# Residue replacements in a nanobody against a MarR family regulator

The target was a MarR family transcriptional regulator from Actinomycetes: MRSLTDTTTDQAPADPGADDDSLATQPIGYWSGVVHAAVTRHLRDAMARIDVTQPQYWVLNRVNGGPVAPSREEVVIQLTPLADGPHEIARVVDQLLHRGWLRIDAGQRLQLTDAGEAARLRLRESVTELRAVVHEGISDEEYVAALKVLRRMVANVGDNEGS

The starting nanobody was: QVQLVEYGGGSVQAGGYLRLSCVASGSSLIDYDLGWYRQAPGKERELVASILFADTSSYADSVKGRFTISRDNAKNTVYLQMNSLKPEDTAVYYCAAFRFGVDAYDYWGQGTQVTVSS

Numbering runs sequentially along each chain and follows no antibody scheme. In the starting complex, the nanobody's framework and CDR2 lay against a helical stretch of the target containing Glu74, Ile77, Gln78, Pro81 and Leu82. CDR1 reached the target's Arg151, and CDR3 reached Leu82 and Arg124.

All structures and outcomes here were computed, and none was checked by experiment. Each mutant was built from and compared with the template, meaning the best design up to that point.

## S58G

The nanobody's Ser58, in CDR2, packed against the target's Ile77 and hydrogen-bonded to its backbone. The S58G mutant ranked better and became the template. Gly58 only grazed Ile77 and Pro81, and the binder's Leu52 lost its packing on Pro81. The contacts do not explain the gain, though removing the side chain may have eased a close fit.

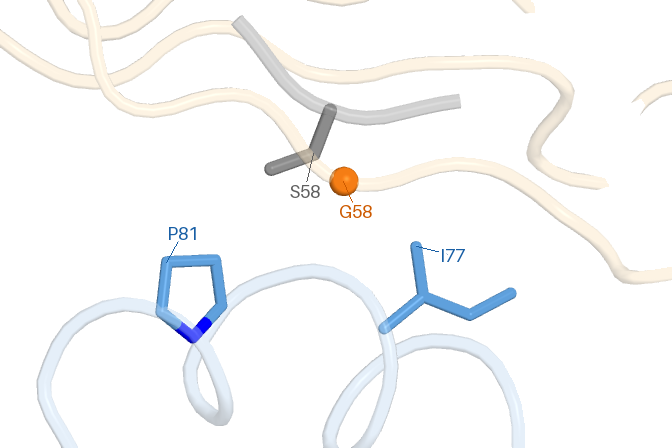
S58G near the target's Ile77 and Pro81, with the old side chain gray, the new one orange and target residues blue. Only one of the repeated predictions is pictured each time, with dashes for its possible hydrogen bonds; only those that persist from model to model count as bonds in the text.

## I30L and G101Y

In the template, Ile30 of CDR1 brushed the target's Arg151, and Gly101 of CDR3 brushed Asn61. Replacing both was predicted to be neutral, so the template stayed. Leu30 packed against Arg151 and the binder's Leu52 returned to Pro81, while Tyr101 found no lasting partner. The extra packing apparently added little.

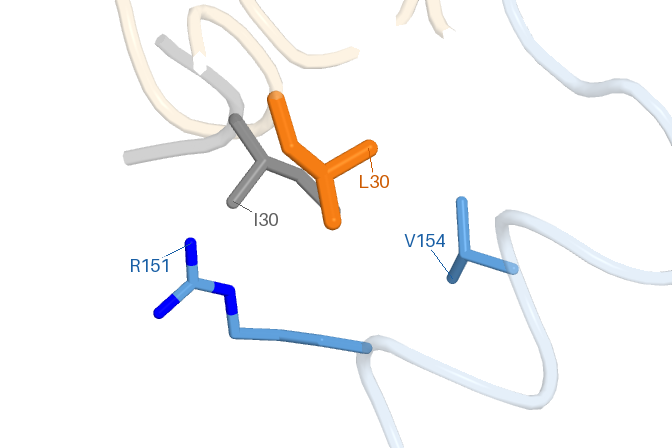
I30L beside the target's Arg151 and Val154.

## Y59F and F100L

Tyr59 in CDR2 lightly touched the target's Ile77, while Phe100 in CDR3 packed against Arg62 and Gln78. This mutant ranked about level with the template and was set aside. Phe59 kept the light touch, and Leu100 held Arg62 but not Gln78. An aliphatic hydrophobic side chain therefore seemed tolerable at position 100.

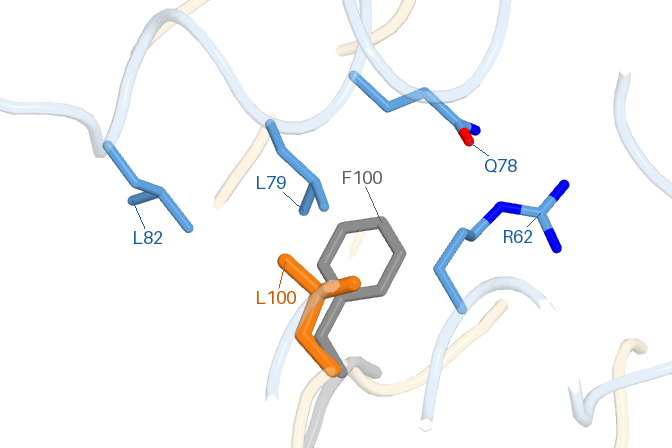
F100L with the target's Arg62, Gln78, Leu79 and Leu82.

## D31G, F100Y and D106N

The binder's Asp31 formed a salt bridge with the target's Arg151, Phe100 lay against Arg62 and Gln78, and Asp106 rested on Pro67. Predicted binding was far weaker, and the mutant was discarded. No reliable pose emerged. Removing negative charges near an arginine-rich site or adding a hydroxyl at position 100 could each have contributed.

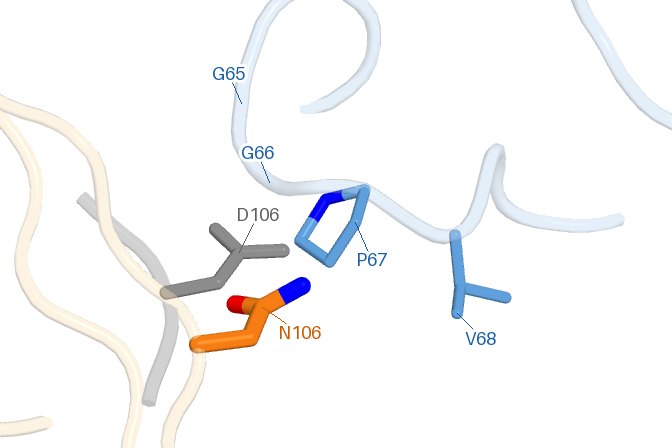
D106N beside the target's Gly65, Gly66, Pro67 and Val68.

## F53T, F100S and G101S

Phe53 in CDR2 had no persistent target contact, Phe100 packed on the target's Arg62 and Gln78, and Gly101 skimmed Asn61. The mutant ranked far worse and was dropped. It could not be placed on the target with confidence. Losing the hydrophobic bulk of Phe100 was a plausible cause, but the other replacements may have mattered too.

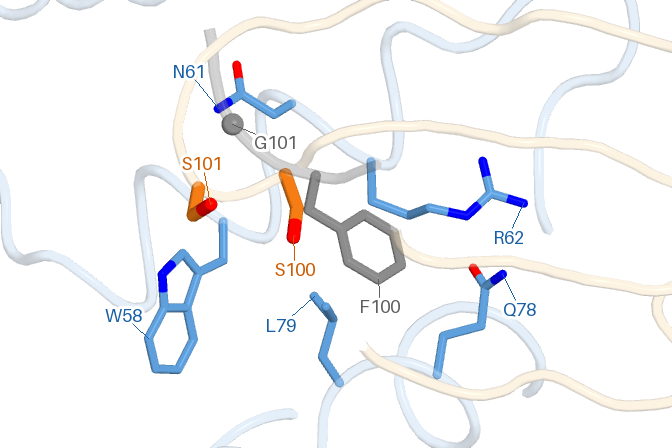
F100S and G101S with the target's Trp58, Asn61, Arg62, Gln78 and Leu79.

## I30W, G101L and A104S

These binder positions made only glancing contacts: Ile30 with the target's Arg151, Gly101 with Asn61, and Ala104 with Asn61 and Gly65. The mutant was predicted to bind more tightly and became the template.

The pose shifted. Trp30 packed on Arg151, Leu101 grazed Trp58 and Leu82, and Ser104 made no steady contact. The binder's Asp103 gained a salt bridge to Arg120, while Asp31 lost its bridge to Arg151. The binder's Arg45 also moved clear of the like charge on the target's Arg109. A broad indole ring suits an arginine side chain, but the benefit could have come from any replacement or from the repositioning.

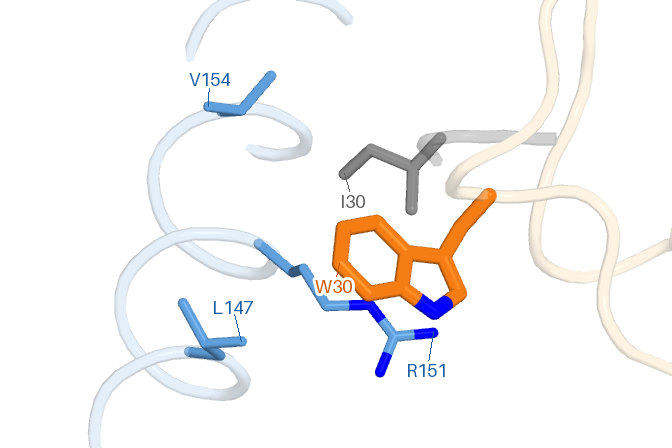
I30W with the target's Leu147, Arg151 and Val154.

## S50F

Ser50 in CDR2 made faint contact with the target's Ile77 and Gln78. Predicted binding was essentially unchanged by S50F, which was not kept. Phe50 packed against both residues, but the framework's Leu47 lost its packing on Ile77, suggesting that one contact had been traded for another.

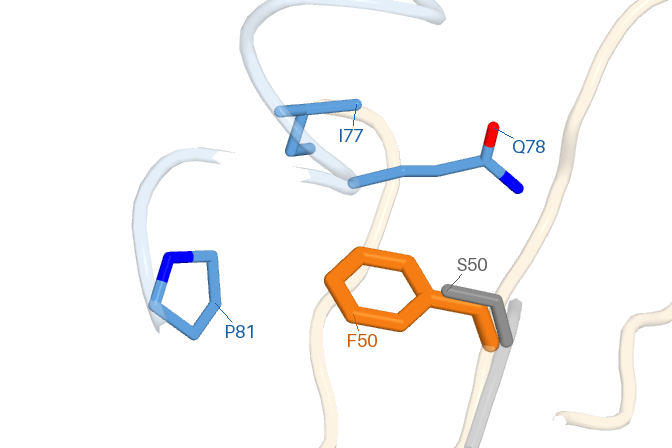
S50F beside the target's Ile77, Gln78 and Pro81.

## T56N and G58N

In CDR2, Thr56 packed on the target's Pro81 and Gly58 grazed Ile77. Together the replacements were predicted to be deleterious, and the template stood. Asn58 packed on Ile77, while Asn56 lost steady contact with the target. Polar amides may have been a poor match for these nonpolar residues.

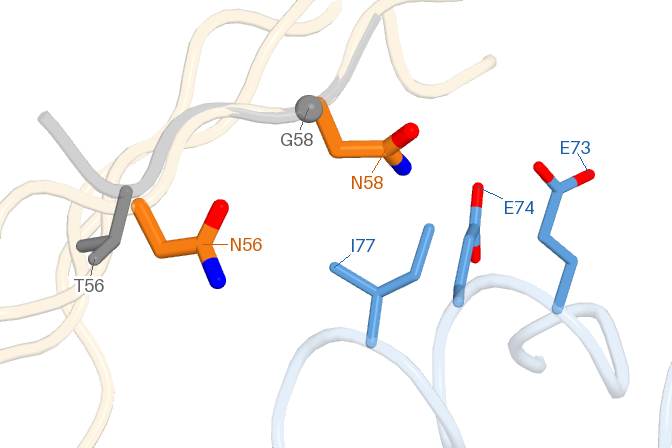
G58N and T56N near the target's Glu73, Glu74 and Ile77, with the old binder laid onto the new pose.

## L52I, G58K and F100Q

The binder's Leu52 lay against the target's Leu82, Gly58 skimmed Ile77, and Phe100 now packed on Arg62, Leu79 and Leu82. This mutant ranked far below the template and was rejected. Its pose was too uncertain to interpret. Glutamine may have suited the leucine patch poorly, and lysine may have crowded position 58, though neither was tested alone.

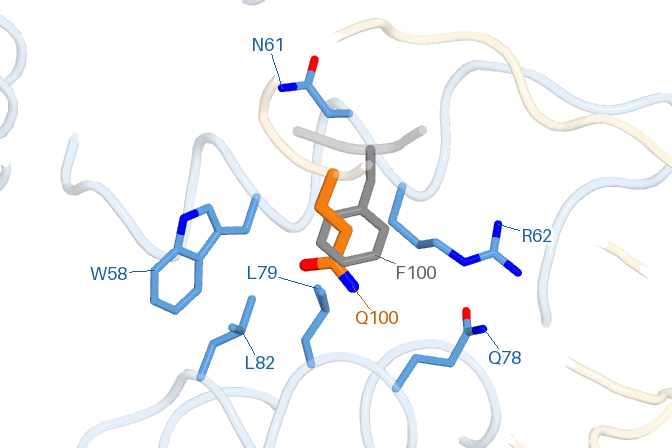
F100Q among the target's Trp58, Asn61, Arg62, Gln78, Leu79 and Leu82.

## W30Y, L52Q and T56V

The binder's Trp30, Leu52 and Thr56 packed on the target's Arg151, Leu82 and Pro81, respectively. The mutant was predicted to bind more weakly and was not adopted. Tyr30 packed on Arg151 and Val154, Gln52 hydrogen-bonded to the Gln78 backbone, and both Gln52 and Val56 lay against Pro81. However, the binder's Asp103 lost its salt bridges to Arg120 and Arg124, which may have outweighed the new contacts.

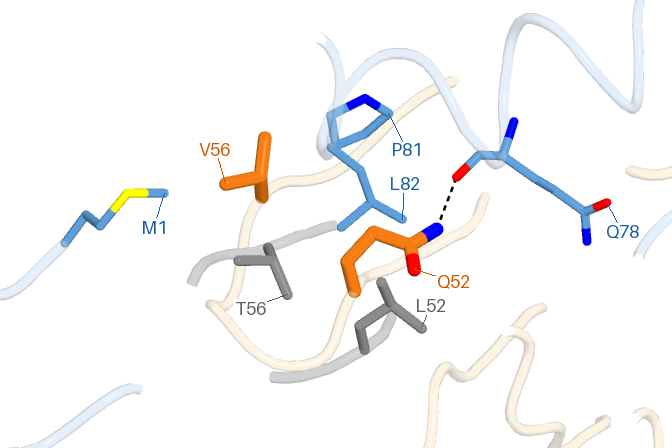
L52Q and T56V near the target's Gln78, Pro81 and Leu82.

## W30I, S50T and L52F

In the template, Trp30 rested on the target's Arg151, Ser50 brushed Ile77 and Gln78, and Leu52 packed on Leu82. The mutant ranked worse, leaving the template in place. Ile30 only grazed Arg151 and Val154, Thr50 packed on Gln78, and Phe52 covered Pro81 and Leu82. The binder's Asp31 regained its bridge to Arg151, but Asp103 again parted from Arg120 and Arg124. Changing positions 30 and 52 may have disturbed how CDR3 sat.

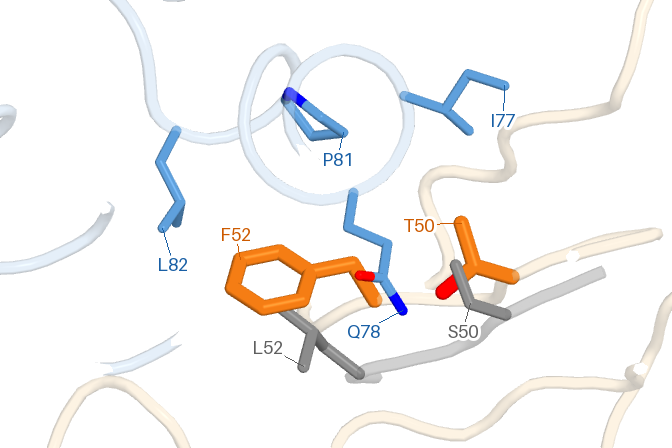
L52F and S50T with the target's Ile77, Gln78, Pro81 and Leu82.

## S57A and Y105D

Neither Ser57 in CDR2 nor Tyr105 in CDR3 touched the target consistently. The pair was predicted to be beneficial and entered the template. Ala57 grazed the target's Pro81, Asp105 had no steady partner, and the framework's Tyr37 lost a hydrogen bond to Arg62. These contacts offer no clear explanation, although added negative charge might have suited the site's arginines.

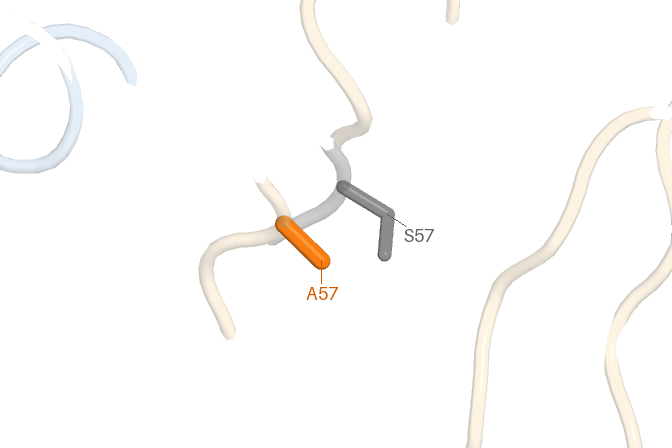
S57A, with no target residue close enough to be drawn.

## T56S and F98W

The binder's Thr56 packed on the target's Pro81, and Phe98 in CDR3 lightly touched Gln78. Predicted binding stayed about the same, as did the template. Ser56 only brushed Pro81, while Trp98 packed on the loop residues Gly66 and Pro67. The loss and gain may have cancelled.

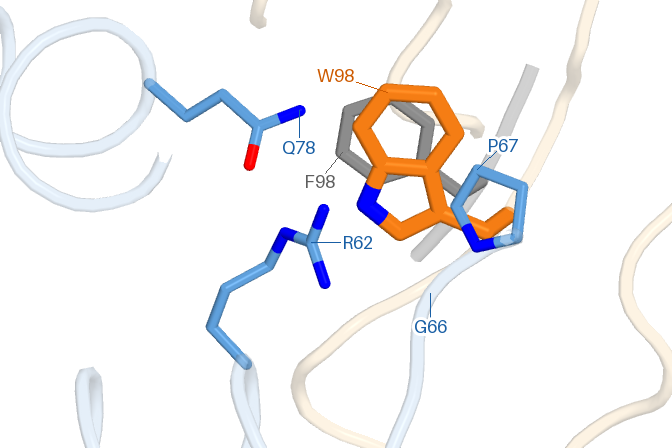
F98W with the target's Arg62, Gly66, Pro67 and Gln78.

## D33G and D55G

Asp33 in CDR1 and Asp55 in CDR2 both lacked steady target contacts. Predicted binding was stronger, and this mutant became the template. Neither glycine made a lasting contact, but CDR3 engaged differently: Phe98 packed on the target's Arg62 and Gln78, and Phe100 gained a backbone hydrogen bond to Asn61. Meanwhile, the binder's Asp106 left Gly66 and Pro67, and its Trp108 left Pro67. The effect was probably indirect, perhaps because glycine let the loops settle differently.

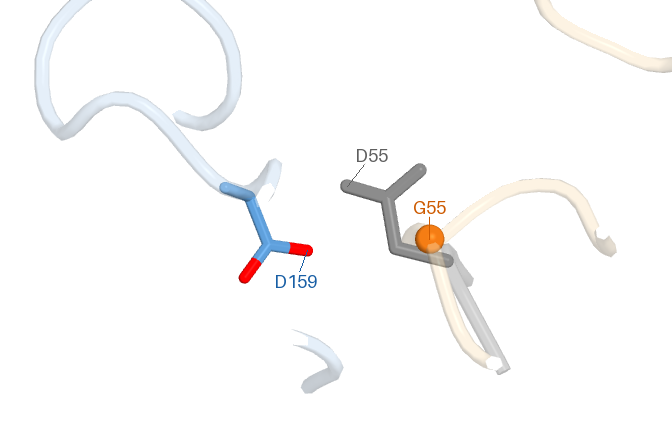
D55G and the target's Asp159.

## F98R and D103V

In CDR3, Phe98 packed on the target's Arg62 and Gln78, and Asp103 formed salt bridges with Arg120 and Arg124. The mutant was predicted to bind far more weakly and was discarded. Arg98 lay against the like-charged Arg62, and Val103 had no steady contact. The binder's Phe100 also lost Trp58, and its Asp106 lost a salt bridge to Arg62 and a backbone hydrogen bond to Gly65. Repulsion and lost charge pairing probably both contributed.

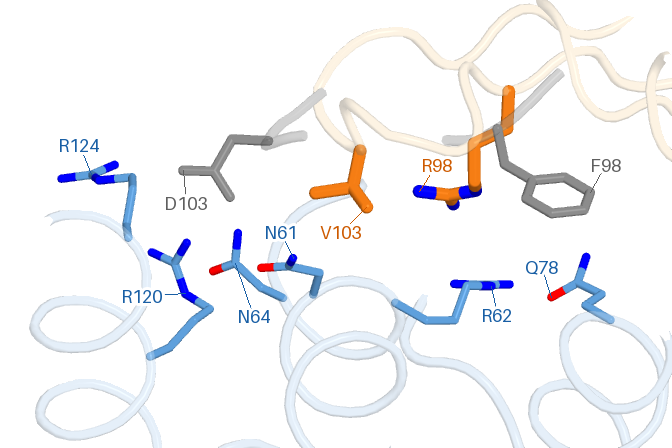
F98R and D103V near the target's Arg62, Gln78, Arg120 and Arg124.

## The resulting design

The best design carried I30W, D33G, D55G, S57A, S58G, G101L, A104S and Y105D. It ranked far better than the starting nanobody, and its predicted interface was moderately confident.

Its sequence was: QVQLVEYGGGSVQAGGYLRLSCVASGSSLWDYGLGWYRQAPGKERELVASILFAGTAGYADSVKGRFTISRDNAKNTVYLQMNSLKPEDTAVYYCAAFRFLVDSDDYWGQGTQVTVSS

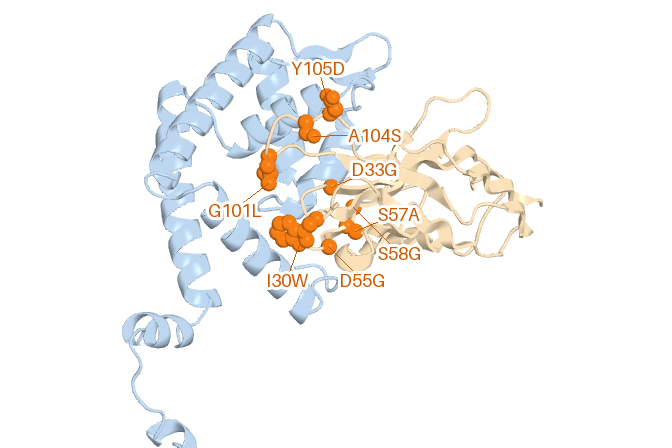
The whole complex, with the target pale blue, the binder pale orange and side chains that differ from the start shown as orange spheres.

## What the predictions favored

The predictions favored a CDR3 combining hydrophobic and acidic side chains. Phe100 covered the target's Trp58, Arg62, Leu79 and Leu82, flanked by Phe98 on Arg62 and Gln78 and by Leu101 on Trp58. Asp103 paired with Arg120 and Arg124, and Asp106 with Arg62.

Elsewhere, the preferred binder had Trp30 against the target's Arg151, Leu52 and Thr56 against Pro81, with Leu52 also on Leu82, and glycine at position 58. The unchanged framework supplied Leu47 against Glu74, Ile77 and Gln78, a hydrogen bond from Tyr37 to Gln78, and a salt bridge from Glu44 to Arg109.

Though only ever seen in combined replacements, the features to avoid were polar groups at position 100, larger side chains at 58, positive charge facing the target's Arg62, and changes that broke the salt bridges of Asp103.